Biochemist: The target is a BLUF domain-containing protein from Brevundimonas: MARSLERLAYRSRATVSVDSLLLIADVLAVSQRNNRRDGVSGALTYSDGVFFQVVEGYPEDLDRLLRRLSEDPRHSAITIVHRAPVAGRLFGEWSMTAPRIAPDLAPAMKKAVEESDIAPSLAIETLRRLATASPQAD

The starting binder is a nanobody: EVQLVESGGGLVQAGGSLGLSCSASGLISSLVAMGWYRQAPGKQREFVARITSDGAAVYADTVKGRFTISRDNAKNTVYLQMNSLKPEDTAVYYCSSLSKTVNWYWGQGTLVTVSS

The two are predicted to dock like this:
């Protein structure tokens, strides 16, 4: 690969007590704006106070993203579960998408997020499949 | 806590080569990656190269094809081989590491001077 694209996956906890579509919408809108500016693509999911996000971009852009994330009051307990060079984007169609999760698939996605320290590739692939099957407009 | 110790800086003529090394100690199992940043006089610190624990490497565009990052897992040491050096590569080079909890650790820096 002549130019190194990276993929970064991380979990975080929401810091507000109110879990709502407003929190998800706010995080999504900020991420879409920042990612569009920085040539970053990605997807996120949220369940029971936990965000799981997968983003793709160039090294300095992802470093800047991590610095912003560590200072973002909407998140705490940030844990990187994966960061590696990749040959291509899985989420290149979106600056950030939050796929709708059908009720029968929600337990599997939640379990994949909970086990992402051990099996980050499975969590990433599970989110990819949901994004492809039920994308939201960017 | 993680400690990073660099070595290998110095003066080299343009077109020459230089190798840097960085040894890590402490809670190294918490690290996602190790790498190198640099800061030239009057400029912001910039990314140079990074390598993950499984050996995958990424580079800044300005150094691709000239610099190679590698690691020795047994010694917890990363290396930066710098070839085809240019005067614009003159900077203080910092070893860096990033933990899973988004803590950044930095070495003391080593000066690399490339003369024309």
């Amino acid at each position: 690969m002549a130019r190194s694209l990276e993929r970064l996956a991380y979990r975080s906890r929401a810091t507000v007590s109110v879990d709502s579509l407003l929190l998800i919408a706010d995080v999504l809108a900020v991420s879409q704006r920042n990612n569009r500016r920085d040539g970053v693509s990605g997807a996120l999911t949220y369940s029971d106070g936990v965000f799981f996000q997968v983003v793709e971009g160039y090294p300095e852009d992802l470093d800047r993203l991590l610095r912003r994330l560590s200072e973002d009051p909407r998140h705490s307990a940030i844990t990187i579960v994966h960061r590696a060079p990749v040959a291509g984007r899985l989420f290149g169609e979106w600056s950030m998408t939050a796929p709708r999760i059908a009720p029968d698939l929600a337990p599997a996605m939640k379990k994949a997020v909970e086990e992402s320290d051990i099996a980050p590739s499975l969590a990433i692939e599970t989110l990819r499949r949901l994004a492809t099957a039920s994308p939201q407009a960017d | 806590e993680v400690q990073l110790v660099e070595s290998g800086g110095g003066l080299v003529q343009a077109g020459g080569s230089l190798g840097l090394s960085c040894s890590a100690s402490g809670l190294i199992s918490s690290l996602v990656a190790m790498g190198w940043y640099r800061q030239a006089p009057g400029k912001q610190r910039e990314f140079v190269a990074r390598i993950t624990s499984d050996g995958a490497a990424v580079y800044a565009d300005t150094v691709k094809g000239r610099f190679t990052i590698s690691r020795d897992n047994a010694k917890n040491t990363v290396y930066l081989q710098m070839n085809s050096l240019k005067p614009e590569d003159t900077a203080v080079y910092y070893c860096s590491s990033l933990s899973k909890t988004v803590n950044w650790y930095w070495g003391q820096g080593t000066l690399v001077t490339v003369s024309s």

How does it sit?

Structural biologist: Every structure and outcome here is a prediction, and none comes from a binding measurement. Numbering runs sequentially along each chain, with no antibody scheme.

The nanobody covers a helix and neighbouring strands. Its framework Phe47 rests on the target's helical Pro59 and Glu60, while its Tyr37 and Trp104 meet Asp63. In CDR2, Arg50 forms salt bridges with the target's Glu6 and Asp63, and Ala56 and Val58 lie against Pro85. The binder's Val32, Leu98 and Val102 gather around the target's Ile80.

Biochemist: What happens on changing lysine 100 to arginine, in CDR3?

Structural biologist: Predicted binding is much weaker. The arginine keeps lysine's backbone hydrogen bond with the target's Ile80 and adds packing on Thr79, but the binder's Val32 loses contact with Ile80. That loss may matter, though it hardly explains so large a drop.

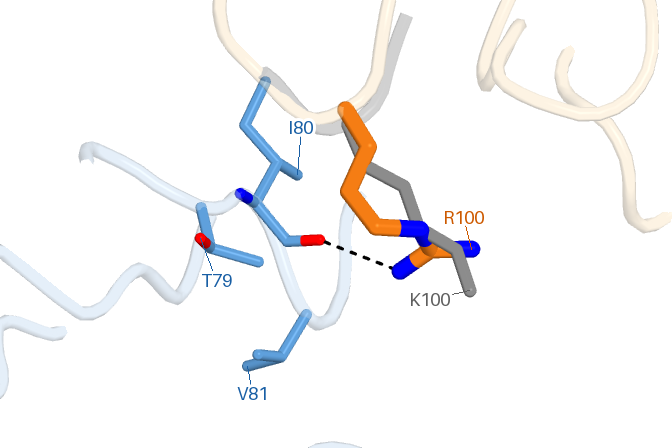
Lysine 100 to arginine near the target's Thr79, Ile80 and Val81, with the old side chain gray, the new one orange and target residues blue. These views use one predicted model apiece and draw its polar contacts as dashes; the discussion ignores those that don't recur across predictions.

Biochemist: And arginine 50 to leucine, in CDR2?

Structural biologist: This gives much weaker predicted binding, with no reliable placement on the target. Leucine cannot form arginine's salt bridges, and probably leaves the target's Glu6 and Asp63 facing a nonpolar group.

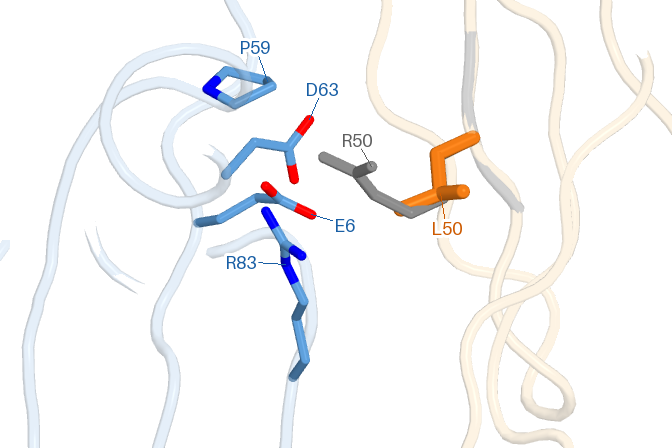
Arginine 50 to leucine, overlaid on the earlier pose, near the target's Glu6, Asp63 and Arg83.

Biochemist: Suppose we combine arginine 50 to asparagine, alanine 57 to leucine and serine 99 to arginine.

Structural biologist: Predicted binding is far weaker, and the pose is uncertain. Ala57 in CDR2 and Ser99 in CDR3 only graze the target, so I suspect position 50, where asparagine is polar but short and uncharged. The three effects cannot be separated.

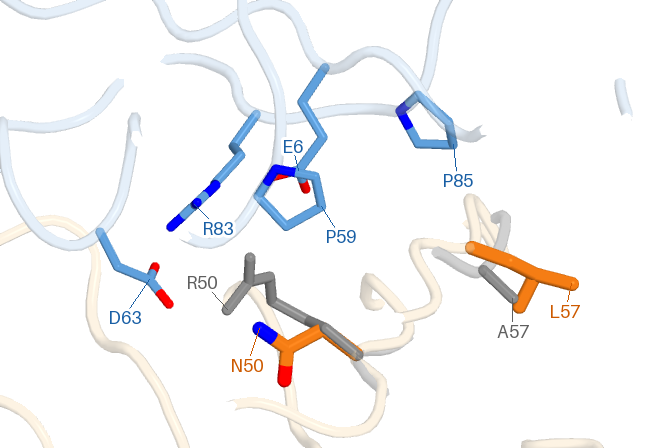
Arginine 50 to asparagine and alanine 57 to leucine, overlaid on the earlier pose, near the target's Glu6, Asp63 and Pro85.

Biochemist: What about alanine 56 to leucine, in CDR2?

Structural biologist: Predicted binding is stronger, making this the best design so far. Like alanine, leucine lies against the target's Pro85, and its larger nonpolar surface plausibly covers the ring better. The binder's Thr52 also gains packing on Ala84.

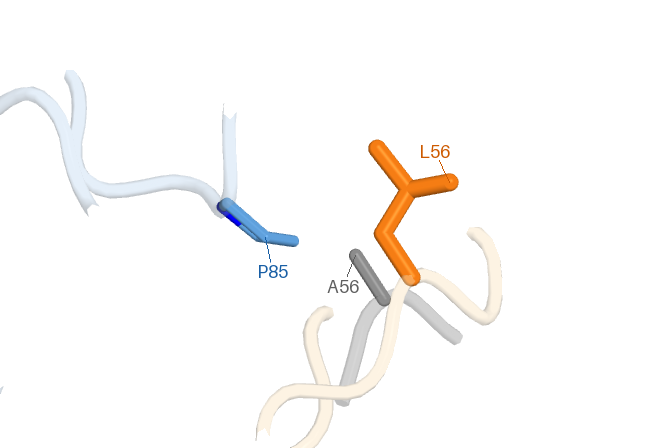
Alanine 56 to leucine beside the target's Pro85.

Biochemist: Building on that, take arginine 50 to threonine, tyrosine 59 to arginine and leucine 98 to aspartate.

Structural biologist: The variant is predicted to bind much more weakly, and it has no dependable pose. Arg50's salt bridges are gone, and a charge replaces the CDR3 leucine that covers the target's nonpolar Ile80. Either could be costly. The binder's Tyr59, in CDR2, has a backbone hydrogen bond with Ser4, whose fate is unknown.

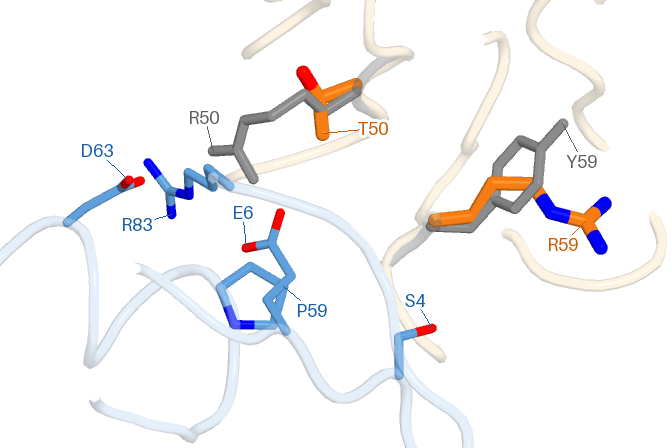
Arginine 50 to threonine and tyrosine 59 to arginine, overlaid on the earlier pose, near the target's Ser4, Glu6 and Asp63.

Biochemist: How about alanine 33 to threonine, lysine 100 to arginine and threonine 101 to lysine?

Structural biologist: Together they give stronger predicted binding and become the best design so far. Arg100 keeps the backbone pairing with the target's Ile80, adds another hydrogen bond to that backbone and forms a salt bridge with Asp117. Lys101 hydrogen-bonds to Thr79, where threonine only brushed Ile78. In CDR1, Thr33 just reaches Arg83, while alanine had no steady partner.

The same arginine fared badly in the starting design, so its value seems to depend on its surroundings.

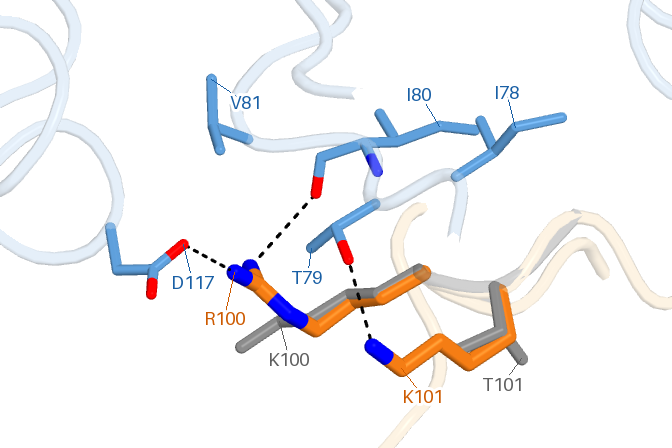
Lysine 100 to arginine and threonine 101 to lysine near the target's Thr79, Ile80 and Asp117.

Biochemist: From there, what of arginine 50 to aspartate, leucine 56 to valine and arginine 100 to isoleucine?

Structural biologist: Binding is predicted to be far weaker, with no settled arrangement. Aspartate would likely repel the target's Glu6 and Asp63, valine has less reach toward Pro85, and isoleucine cannot form a salt bridge with Asp117.

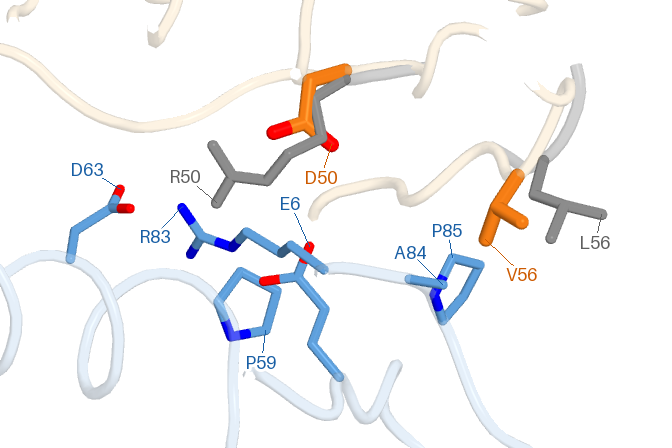
Arginine 50 to aspartate and leucine 56 to valine, overlaid on the earlier pose, near the target's Glu6, Asp63 and Pro85.

Biochemist: And leucine 31 to isoleucine, arginine 100 to lysine and tryptophan 104 to methionine?

Structural biologist: Much weaker predicted binding results. Lysine keeps the backbone pairing with the target's Ile80 but loses the extra hydrogen bond and the Asp117 salt bridge, suggesting that charge alone is insufficient. In CDR3, methionine also fails to replace the broad tryptophan ring against Asp63. Position 31, in CDR1, has no steady contact either way.

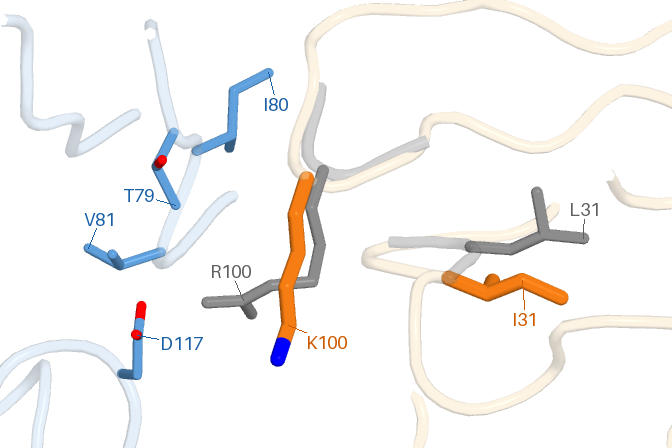
Arginine 100 to lysine and leucine 31 to isoleucine, with the target's Thr79, Ile80 and Asp117.

Biochemist: Within CDR2, consider arginine 50 to methionine, threonine 52 to histidine and leucine 56 to tyrosine.

Structural biologist: Predicted binding is much weaker, and the placement is unreliable. Methionine is long but offers no charge to the target's Glu6 and Asp63. The two new rings might also crowd Ala84 and Pro85, where threonine and leucine fit.

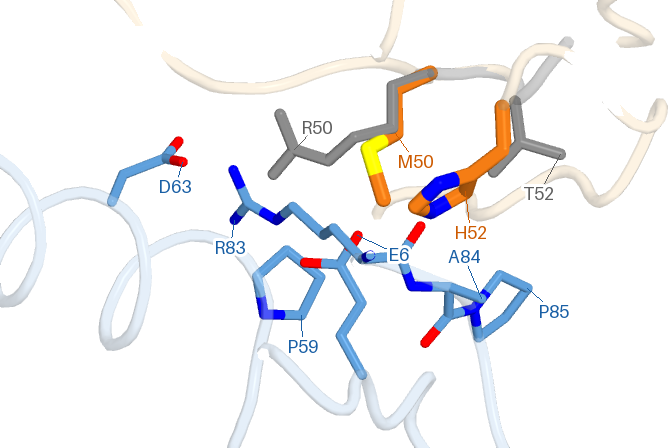
Arginine 50 to methionine and threonine 52 to histidine, overlaid on the earlier pose, near the target's Glu6, Asp63 and Ala84.

Biochemist: What do valine 32 to aspartate, alanine 57 to isoleucine and arginine 100 to lysine do?

Structural biologist: They leave predicted binding far weaker. Valine in CDR1 packs against the target's Ile80, whereas aspartate only skims Ile80 and Arg83, probably a poor match for the nonpolar patch. Lysine again misses Asp117. Ile57 grazes Pro85 as alanine does, while the binder's Thr52 and Leu56 lose their packing on Ala84 and Pro85.

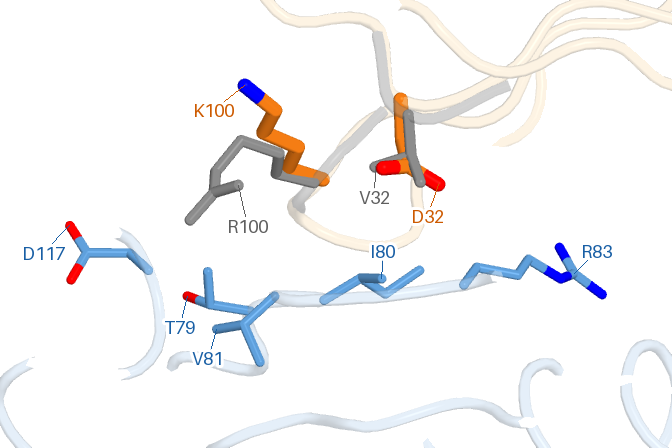
Arginine 100 to lysine and valine 32 to aspartate near the target's Ile80, Arg83 and Asp117.

Biochemist: And leucine 56 to phenylalanine, tyrosine 59 to glutamine and arginine 100 to leucine?

Structural biologist: Here predicted binding is much weaker, without a trustworthy pose. Leucine at 100 cannot supply arginine's polar side-chain contacts, and phenylalanine may fit the target's Pro85 less well. Glutamine could in principle keep the backbone bond to Ser4, so its role is unclear.

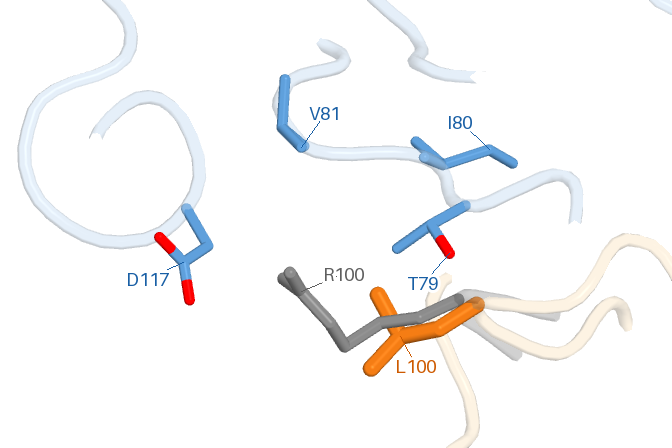
Arginine 100 to leucine near the target's Thr79, Ile80 and Asp117.

Biochemist: Take arginine 50 to leucine, threonine 52 to serine and leucine 56 to alanine.

Structural biologist: Predicted binding comes out far weaker, and no clear pose emerges. Leu50 again denies the target's acidic pair a partner. The smaller residues at 52 and 56 would also offer less surface to Ala84 and Pro85.

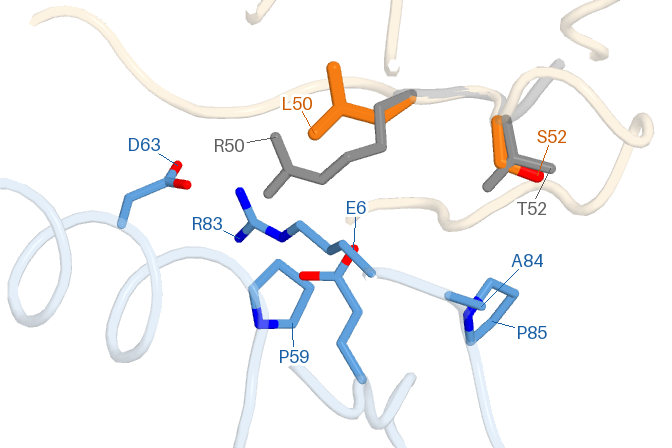
Arginine 50 to leucine and threonine 52 to serine, overlaid on the earlier pose, near the target's Glu6, Asp63 and Ala84.

Biochemist: What about arginine 50 to histidine, aspartate 54 to tyrosine and tyrosine 59 to leucine?

Structural biologist: Predicted binding is stronger, and this is now the best design so far. Asp54, in CDR2, has no steady contact, but tyrosine hydrogen-bonds to the target's His82 and lies along His82, Arg83 and Ala84. His50 trades both salt bridges for a hydrogen bond to Glu6, and removes a positive charge close to Arg83. Leu59 only brushes Ser4, with the backbone bond gone, and the binder's Thr52 loses its packing on Ala84.

So the salt bridges are dispensable in this setting. The tyrosine may compensate, but no change is isolated.

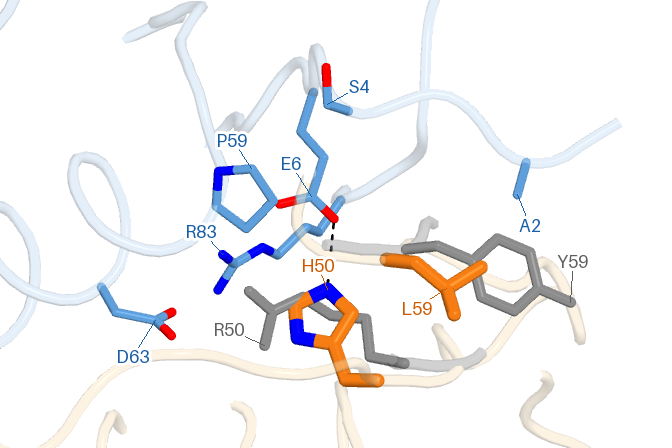
Arginine 50 to histidine and tyrosine 59 to leucine near the target's Ser4, Glu6, Asp63 and Arg83.

Biochemist: On that design, what does leucine 98 to valine do?

Structural biologist: It makes predicted binding much weaker and the pose uncertain. Both side chains are nonpolar, but valine is shorter and branches earlier. Packing on the target's Ile80 apparently needs leucine's reach or shape.

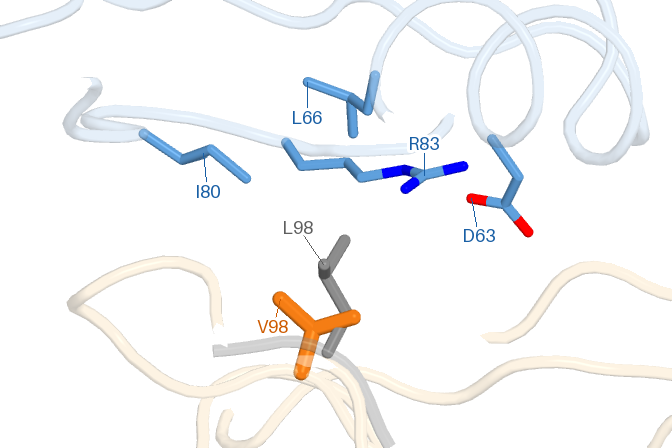
Leucine 98 to valine, overlaid on the earlier pose, near the target's Leu66 and Ile80.

Biochemist: And arginine 100 to leucine by itself?

Structural biologist: Far weaker binding is predicted, with no dependable placement. Leucine could still pair its backbone with the target's Ile80, so the likely cost is losing arginine's extra hydrogen bond and its salt bridge with Asp117.

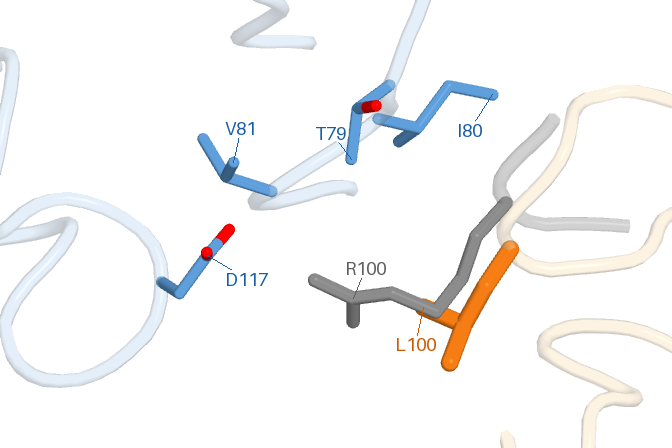
Arginine 100 to leucine, overlaid on the earlier pose, near the target's Ile80 and Asp117.

Biochemist: How about tyrosine 54 to asparagine, serine 99 to aspartate and tryptophan 104 to isoleucine?

Structural biologist: Predicted binding is much weaker. Asn54 loses tyrosine's contacts along the target's His82 to Ala84, and Ile104 no longer holds against Asp63. Asp99 skims Ile80 as serine does, while the binder's Arg100 loses its extra hydrogen bond there. Removing two large rings plausibly accounts for much of the drop.

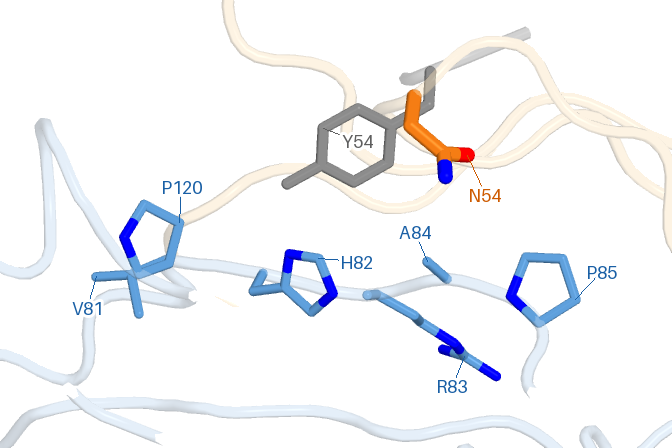
Tyrosine 54 to asparagine near the target's His82, Arg83 and Ala84.

Biochemist: And alanine 57 to isoleucine, lysine 101 to tyrosine and tryptophan 104 to phenylalanine?

Structural biologist: That combination has far weaker predicted binding and no reliable pose. Tyrosine may not reproduce lysine's hydrogen bond to the target's Thr79, phenylalanine offers Asp63 a smaller ring, and isoleucine adds bulk near Pro85. Which matters most is unresolved.

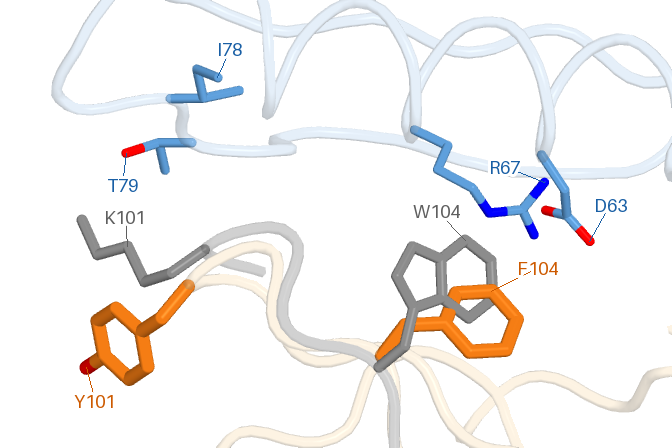
Tryptophan 104 to phenylalanine and lysine 101 to tyrosine, overlaid on the earlier pose, near the target's Asp63 and Thr79.

Biochemist: Which design comes out best overall?

Structural biologist: The one carrying Thr33, His50, Tyr54, Leu56, Leu59, Arg100 and Lys101. Its predicted binding is far stronger than the starting design's, and its interface is modelled with confidence. Its sequence is: EVQLVESGGGLVQAGGSLGLSCSASGLISSLVTMGWYRQAPGKQREFVAHITSYGLAVLADTVKGRFTISRDNAKNTVYLQMNSLKPEDTAVYYCSSLSRKVNWYWGQGTLVTVSS

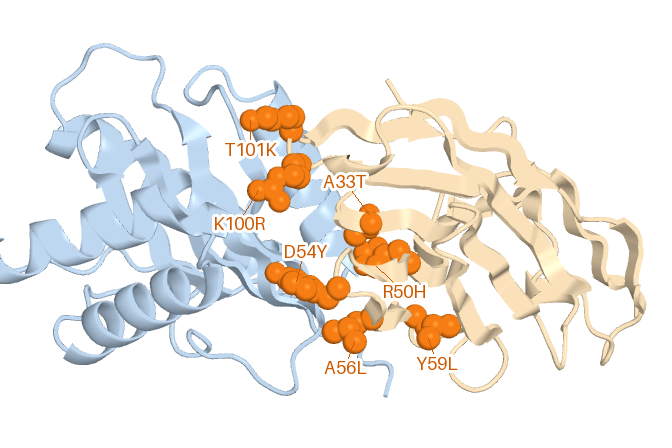
The whole final complex, with the target pale blue, the binder pale orange and side chains that differ from the start as orange spheres.

Biochemist: So what does this target want from a binder?

Structural biologist: The predictions favor nonpolar side chains around its Ile80, from the binder's Val32, Val102 and especially Leu98. Beside them, they favor backbone pairing at position 100, with an arginine that reaches the target's Asp117, seen in designs that also carry Thr33 and Lys101.

Further along the strand, they favor the binder's Tyr54 against His82 to Ala84, and Leu56 and Val58 on Pro85. Position 50 does best with a polar partner for the target's Glu6, either arginine or, alongside Tyr54 and Leu59, histidine. The binder's Tyr37, Phe47 and Trp104 cover the helix, though of these only tryptophan is varied, and never alone.

The clearest things to avoid are leucine at 50 or 100 and valine at 98. On the weaker evidence of combined changes, the predictions also disfavor aspartate at 32, 50 or 98, short polar residues at 50 and smaller side chains at 104.